Nanobody variants against a Salvia divinorum serine protease inhibitor

Target, a potato inhibitor I-type family protein: MQSSVDQLICRGKTSWPELLMKNGEEAAVVIESENPFVRAMVIKEGTPVSYIFSCNRVLVVVNECGNVISIPVVG

Starting binder, a 124-residue nanobody: QVQLVESGGGLVQAGGSLTLSCVASGRTSSTRAMGWFRQAPGKEREFVAAITWSFGRTNYADSVKGRFTISRDDAKNTVYLQMNSLKPEETAVYYCAARERGSGGGFYEGFKYWGQGTQVTVSS

Backbone model:
């Protein structure tokens, strides 16, 4: 039981505050290089997204210039 | 289209150093990252190091951290891999690779452009 709860905790680095205002496609490269268990997806501000939490997903939200506007986190 | 040409490979004694270069002709602002991979005989190609172009963030395979350094010279469209304290198991063909805008896929799959490789041989 306790190990099953531990397996629900996302593995590896889960937040990239240092990528704020950086190029979003380069940010996605960094995220995937630093956590092999996630896929980083670049999306524009306002894109509808699922509310279902995922340990394997990092959304990289960018403005029209392609720059990261919120801290990328696992979820 | 970016074209990648590696140089600097050769024979070196264990514990020695070597610098690889990769000239990226046709590189533009669409290039997001460049890096190095290697393939030893009978083994799968493995990641070595990468650098993002616009803000220079580096990443290294655990096996080379502290010994290898990736860098870039934007004016020369060149990426370098400084390899120090080389070990015999690092004998391999080293490939320069690039990710372009919109490559998609996972980290390794997004490197779509490759050079022909340069041989590094580390003798004991």
């Amino acid at each position: 039981m306790q190990s099953s709860v531990d397996q629900l905790i996302c593995r590896g680095k889960t937040s990239w505050p240092e990528l704020l205002m950086k190029n979003g496609e380069e940010a996605a490269v960094v995220i995937e290089s630093e956590n092999p268990f996630v896929r980083a997806m670049v999306i524009k501000e306002g894109t509808p997204v699922s509310y279902i939490f995922s340990c394997n997903r990092v959304l990289v939200v960018v403005n029209e210039c392609g720059n990261v506007i919120s801290i990328p986190v696992v979820g | 289209q970016v074209q990648l040409v590696e140089s600097g490979g050769g024979l070196v004694q264990a514990g020695g150093s070597l610098t690889l270069s990769c000239v990226a002709s046709g590189r533009t602002s669409s290039t997001r990252a460049m890096g190095w991979f290697r393939q030893a005989p009978g083994k799968e190609r493995e990641f070595v190091a990468a650098i993002t172009w616009s803000f220079g963030r580096t990443n290294y395979a655990d096996s080379v951290k502290g010994r290898f350094t990736i860098s870039r010279d934007d004016a020369k469209n060149t990426v370098y891999l400084q390899m120090n304290s080389l070990k015999p198991e690092e004998t391999a063909v080293y490939y320069c690779a690039a990710r372009e805008r919109g490559s998609g896929g996972g980290f390794y799959e997004g490197f779509k452009y490759w050079g022909q490789g340069t041989q590094v041989t580390v003798s004991s």

The site is mostly helical and rich in acids. It takes in the target's Glu18, Leu19, Glu25, Glu26, Ala27, Val29, Val30, Glu32, Ser33 and Glu34 in helices, Lys13, Lys22 and Asn23 in loops, and Arg39 on a strand.

All structures and binding effects here are computed, and none is measured. Residues are numbered sequentially along each chain, not by an antibody scheme. Each variant is built on the working design, the best so far, and compared with it. Initially this is the starting nanobody, which has no reliable placement on the target.

1. Binder Gly102 to Lys, in CDR3. Computed binding goes down. Lysine adds positive charge and restricts a flexible backbone position, but neither version docks convincingly, so no contact accounts for the loss.

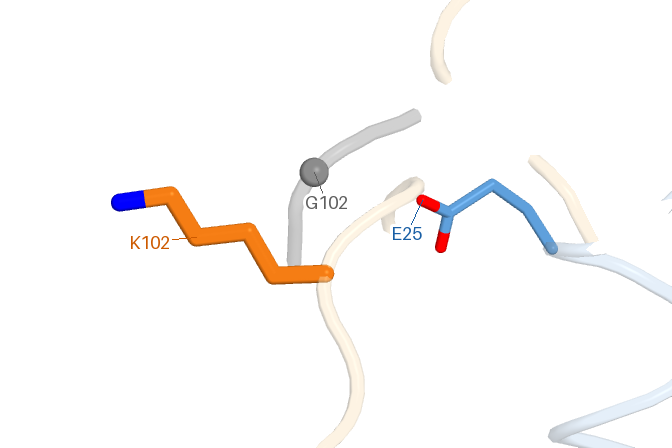
Gly102 to Lys with target Glu25; in close-ups, old side chains are gray, new ones orange and target residues blue. Here and below, any dashes link polar atoms that lie close in one sampled model; the text counts only contacts that most of the models share.

2. Gly105 to Glu and Phe107 to Ser, both in CDR3. The modelled interface deteriorates. The loop gains an acid and loses an aromatic ring. The pose stays uncertain, and the two effects cannot be separated.

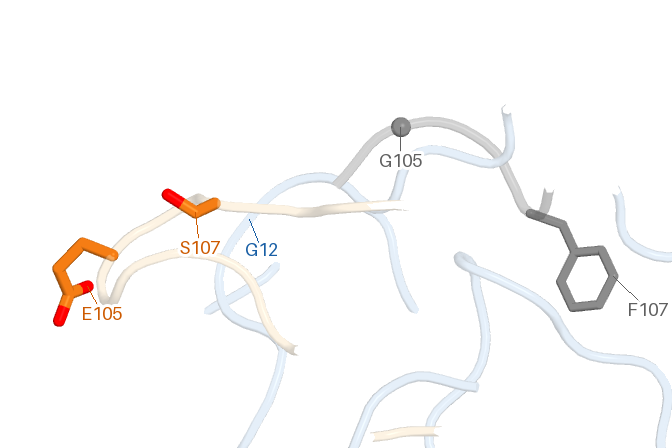
Gly105 to Glu and Phe107 to Ser with target Gly12, the old binder overlaid on the new pose.

3. Ser54 to Lys and Phe55 to Val, in CDR2. The pair is predicted to destabilize the complex. A long cation arrives beside a shrunken hydrophobic side chain, with no dependable pose to show which matters.

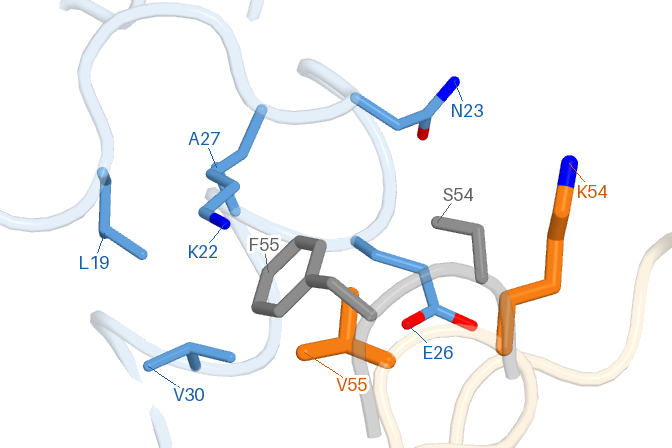
Ser54 to Lys and Phe55 to Val with target Leu19, Lys22, Glu26 and Val30.

4. Arg32 to Glu, in CDR1. Computed binding falls. Reversing the charge could be unfavorable near an acidic surface, though this is only an inference while the binder's placement is unresolved.

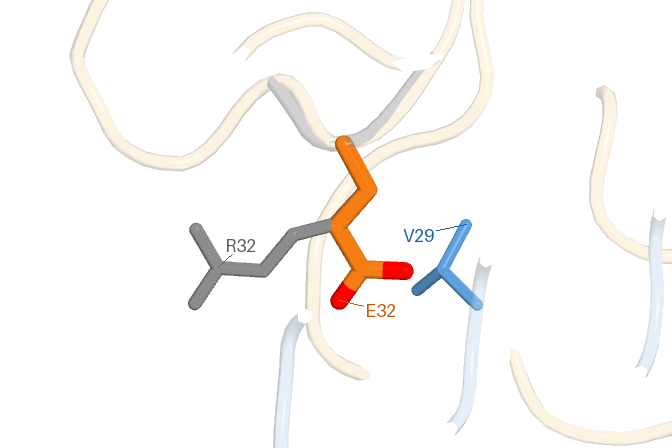
Arg32 to Glu with target Val29, the old binder overlaid on the new pose.

5. Phe107 to Asp, in CDR3. The modelled interface deteriorates, again without a settled pose. As in variant 2, a small polar group replaces the ring. Here the edit stands alone, so phenylalanine is preferred to aspartate in this background.

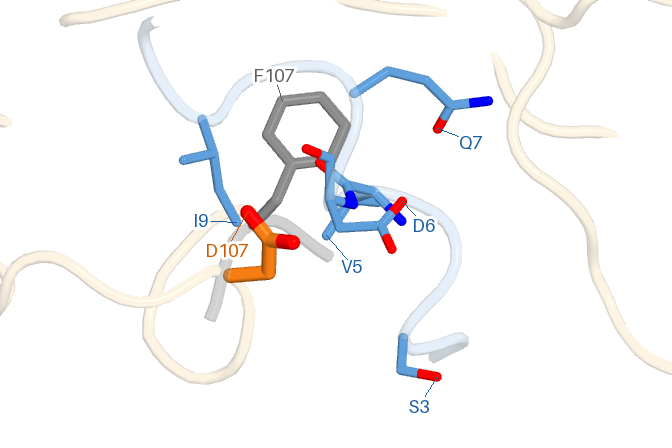
Phe107 to Asp with target Val5, Asp6 and Ile9, the old binder overlaid on the new pose.

6. With Ser54 to Arg and Phe55 to Gly in CDR2, computed binding goes down. Glycine removes the hydrophobic side chain entirely and loosens the loop, while arginine adds charge. No trustworthy contacts are available to distinguish their effects.

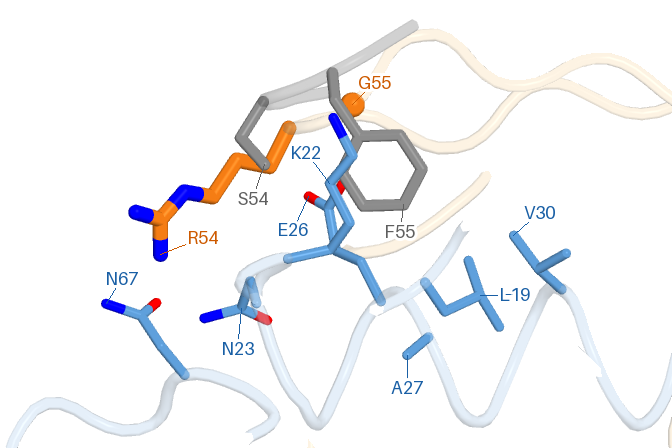
Ser54 to Arg and Phe55 to Gly with target Leu19, Lys22, Glu26 and Val30.

7. Arg57 to Leu, in CDR2, is predicted to destabilize the complex. Leucine retains some nonpolar bulk but cannot form salt bridges. That may matter against a glutamate-rich site, although the docking is too uncertain to show it.

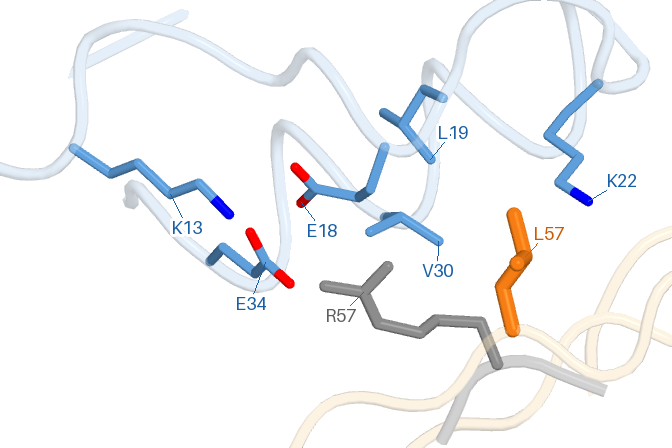
Arg57 to Leu with target Lys13, Glu18, Val30 and Glu34.

8. Thr31 to Ile in CDR1 and Ser54 to Arg in CDR2. The modelled interface worsens. Both edits swap a small hydroxyl-bearing side chain for a larger one, and the still unplaced binder offers no structural explanation.

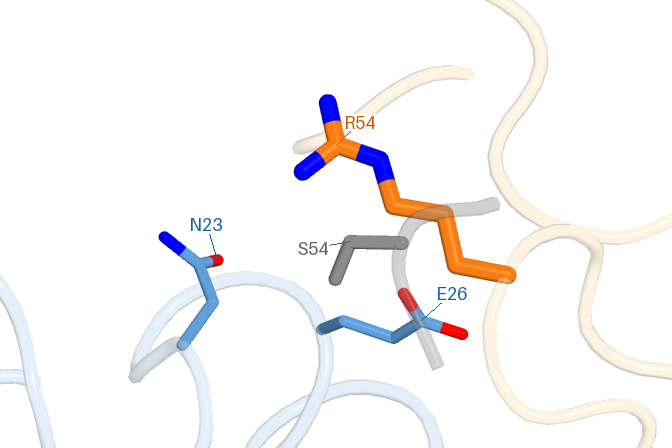
Ser54 to Arg with target Asn23 and Glu26.

9. Ser54 to Thr, in CDR2. Computed binding goes down. Threonine keeps the hydroxyl and adds a methyl branch next to the backbone. The loop may tolerate that branch poorly, but no reliable pose supports the idea.

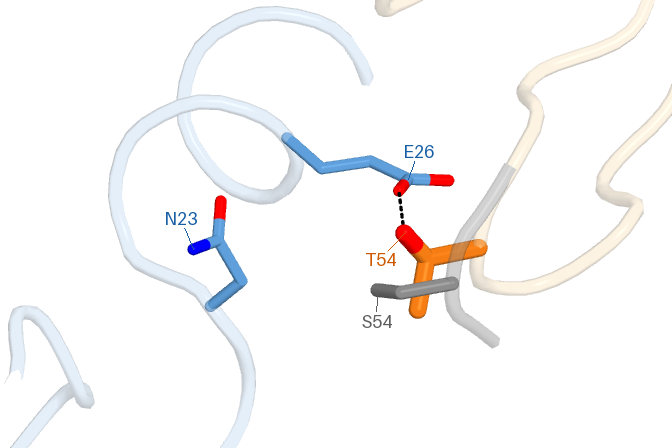
Ser54 to Thr with target Asn23 and Glu26.

10. Phe55 to Asn and Arg57 to Phe, in CDR2. Together they are predicted to destabilize the complex. Position 55 turns polar and position 57 loses its charge; docking remains ambiguous, and either could be responsible.

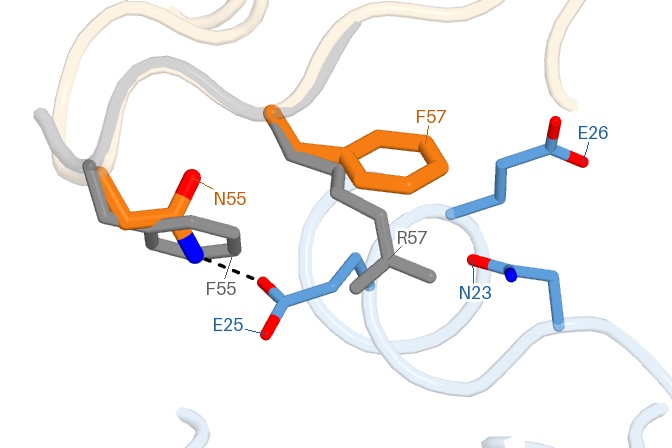
Phe55 to Asn and Arg57 to Phe with target Asn23, Glu25 and Glu26, the old binder overlaid on the new pose.

11. Gly105 to Val and Phe107 to Leu, in CDR3. The modelled interface deteriorates. The loop stays hydrophobic but gives up a flexible glycine and a flat ring. There are no credible contacts to interpret.

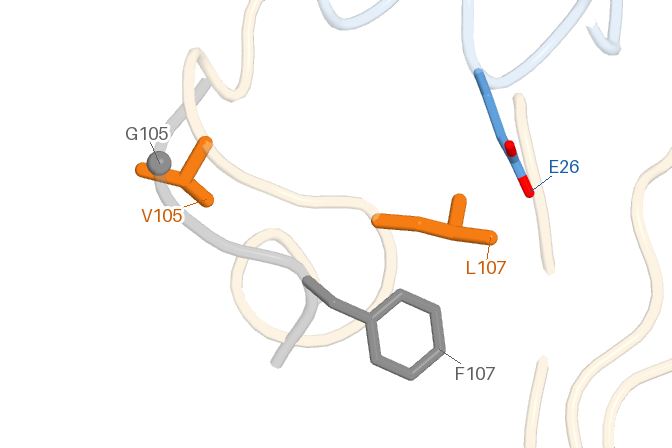
Gly105 to Val and Phe107 to Leu with target Glu26, the old binder overlaid on the new pose.

12. Arg32 to Leu in CDR1 and Thr52 to Ser in CDR2. Computed binding goes up, and a defined pose emerges. Leu32 rests against the target's Glu25, Glu26 and Val29, while Ser52 touches Glu26 and hydrogen-bonds to it. Leucine plausibly suits the valine and the carbon stems of the glutamates better than either charged residue tried at 32. Serine may present its hydroxyl more easily without threonine's methyl. The credit belongs to the pair, and both edits enter the working design.

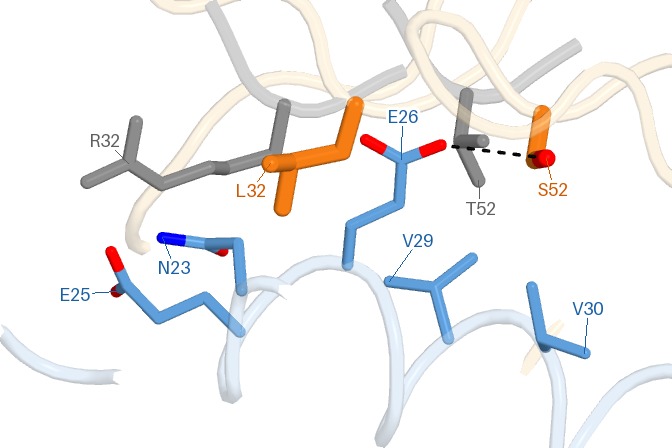
Arg32 to Leu and Thr52 to Ser with target Glu25, Glu26 and Val29.

13. Phe55 to Val and Arg57 to Ile, in CDR2. The modelled interface deteriorates sharply, and the defined pose is lost. In the working design, Phe55 lies against the target's Leu19, Lys22, Glu26 and Val30, with a backbone hydrogen bond to Glu26. Arg57 contacts Glu18 and Val30 and forms salt bridges with Glu18 and Glu34, despite the nearby positive charge of Lys13. Valine may be too short for its patch, and isoleucine cannot replace the salt bridges. Either loss could contribute.

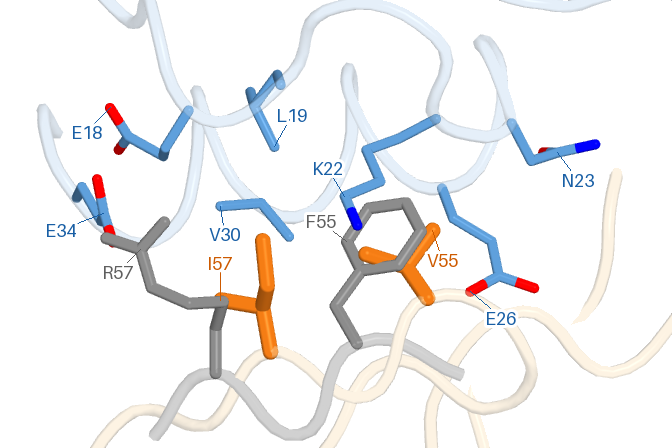
Phe55 to Val and Arg57 to Ile with target Glu18, Leu19, Val30 and Glu34.

14. Trp53 to Arg and Phe55 to Ile, in CDR2. The pair is predicted to stabilize the complex. Both positions keep their backbone hydrogen bonds to the target's Glu26. Ile55 preserves the ring's packing partners and also reaches Ala27, suggesting a closer fit. Arg53 shows no salt bridge, though its charge may complement the acidic surroundings. Elsewhere, the binder's Gly105 gains a backbone hydrogen bond to target Arg39. Neither edit is isolated, and both are carried forward.

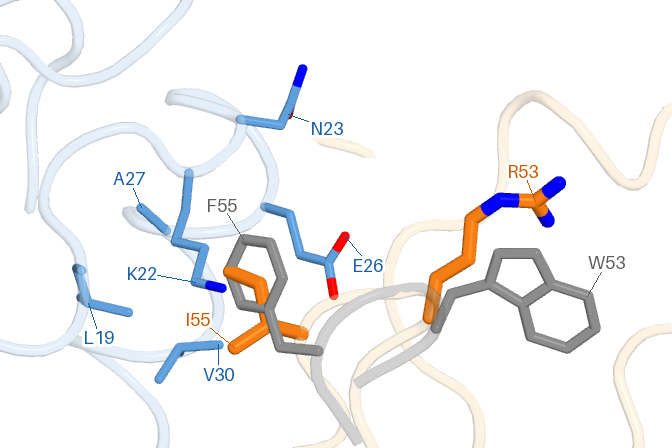
Trp53 to Arg and Phe55 to Ile with target Leu19, Glu26, Ala27 and Val30.

15. Ile55 to Leu in CDR2 and Gly105 to Ile in CDR3. Computed binding goes down. Leu55 holds on to the target's Lys22 and Glu26 but loses Leu19, Ala27 and Val30. Ile105 only grazes Glu32 and Arg39, and the hydrogen bond to Arg39 disappears. The binder's Leu32 also slips off Glu26. New backbone hydrogen bonds, from binder Gly104 to target Glu32 and Ala40 and from Gly106 to Glu32, apparently do not compensate. Shape may matter as much as size at 55, but the second edit clouds that reading.

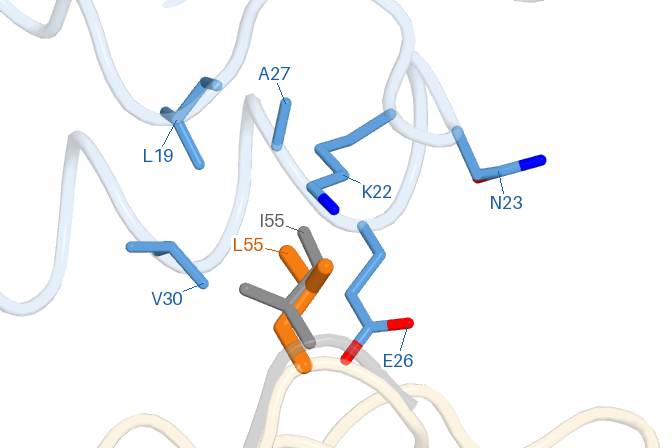
Ile55 to Leu with target Leu19, Lys22, Glu26, Ala27 and Val30.

16. Ile55 to Val and Gly56 to Ile, in CDR2. These edits are predicted to destabilize the complex severely, leaving no dependable pose. Valine shortens the side chain that spanned the target's Leu19, Ala27 and Val30. Gly56 only brushed Glu26, but it may permit a turn that a branched residue resists. Valine at 55 has lost each time, though always alongside another edit.

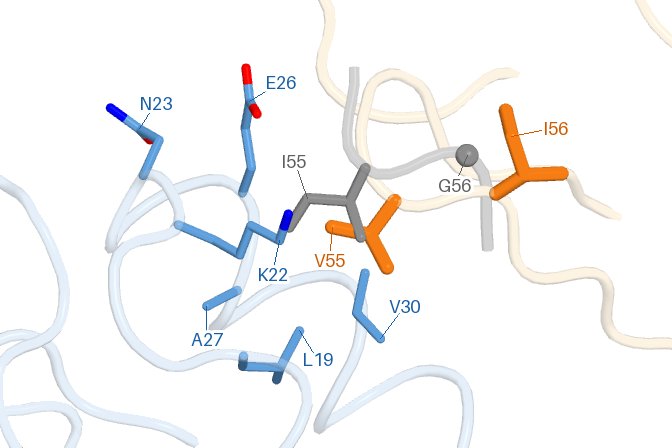
Ile55 to Val and Gly56 to Ile with target Leu19, Glu26, Ala27 and Val30.

17. Ser54 to Lys, in CDR2. The modelled interface improves. The serine side chain's hydrogen bond to target Glu26 goes, while the backbone bond remains, so the contacts do not explain the gain. Longer-range attraction to the acidic helix is one possibility. The same edit was part of losing variant 3, and arginine here lost in variants 6 and 8, but those had other edits and an unplaced parent. Lys54 joins the working design.

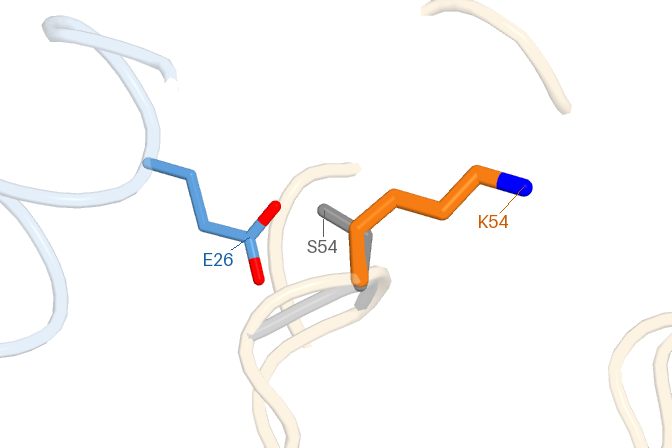
Ser54 to Lys with target Glu26.

18. Lys54 to Ile in CDR2 and Phe107 to Leu in CDR3. Computed binding drops steeply, and the binder no longer docks convincingly. Previously, the Lys54 backbone bonded to target Glu26, and Phe107 covered Val29, Glu32 and Ser33. Isoleucine removes a charge and branches near the backbone, as threonine did in variant 9. Leucine may cover the helix less well than a flat ring. Their separate costs are unknown.

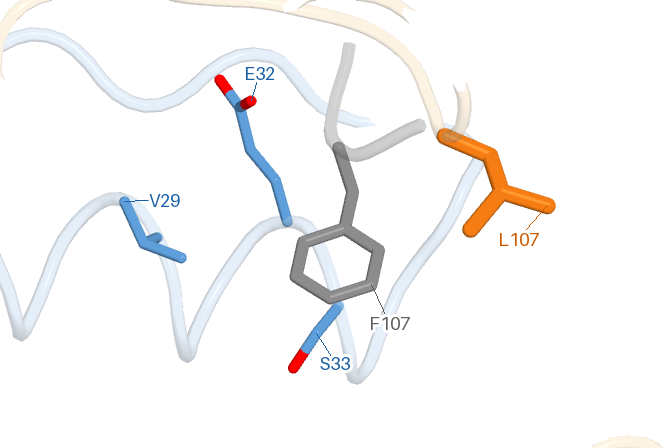
Phe107 to Leu with target Val29, Glu32 and Ser33, the variant overlaid on the earlier design's pose.

The best design is variant 17, carrying Arg32 to Leu, Thr52 to Ser, Trp53 to Arg, Ser54 to Lys and Phe55 to Ile. Its computed binding is far better than the start's, and its predicted interface is moderately confident.

Final sequence: QVQLVESGGGLVQAGGSLTLSCVASGRTSSTLAMGWFRQAPGKEREFVAAISRKIGRTNYADSVKGRFTISRDDAKNTVYLQMNSLKPEETAVYYCAARERGSGGGFYEGFKYWGQGTQVTVSS

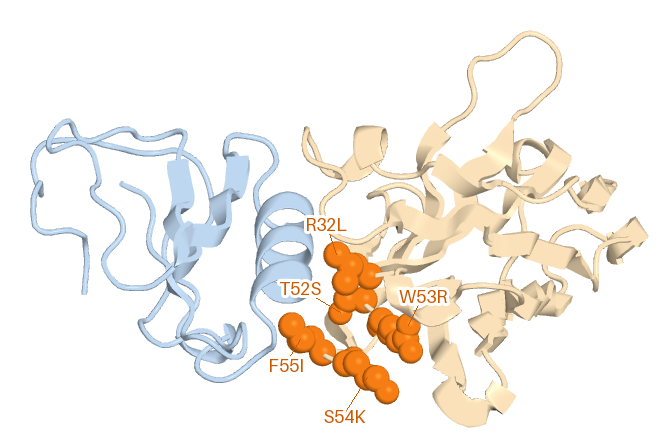
The whole final complex, with the target pale blue, the binder pale orange and side chains that differ from the start as orange spheres.

The predictions favor a binder whose CDR2 wraps around the target's Glu26, hydrogen-bonding through a small hydroxyl side chain at 52 and the backbone of 53 to 55. Arginine at 53 and lysine at 54 are favored in this setting, though neither makes a direct salt bridge. Position 55 suits a well-fitting hydrophobe, with isoleucine against target Leu19, Lys22, Glu26 and Ala27. Position 57 calls for a long cation that reaches Glu18 and Glu34.

Target Val29 gathers the other loops, meeting the binder's Leu32, Arg99 and Phe107; the models favor an aliphatic side chain at 32 and the aromatic ring at 107. Binder Arg101 against Glu25 and the Asn59 hydrogen bond to the Ser33 backbone add support, although neither was varied.

The predictions argue against acids at 32 or 107, uncharged replacements at 57, small or polar residues at 55, and threonine or isoleucine at 54. They also lean toward keeping the glycines at 56, 102 and 105. Many of these cautions rest on paired edits or uncertain poses and remain provisional.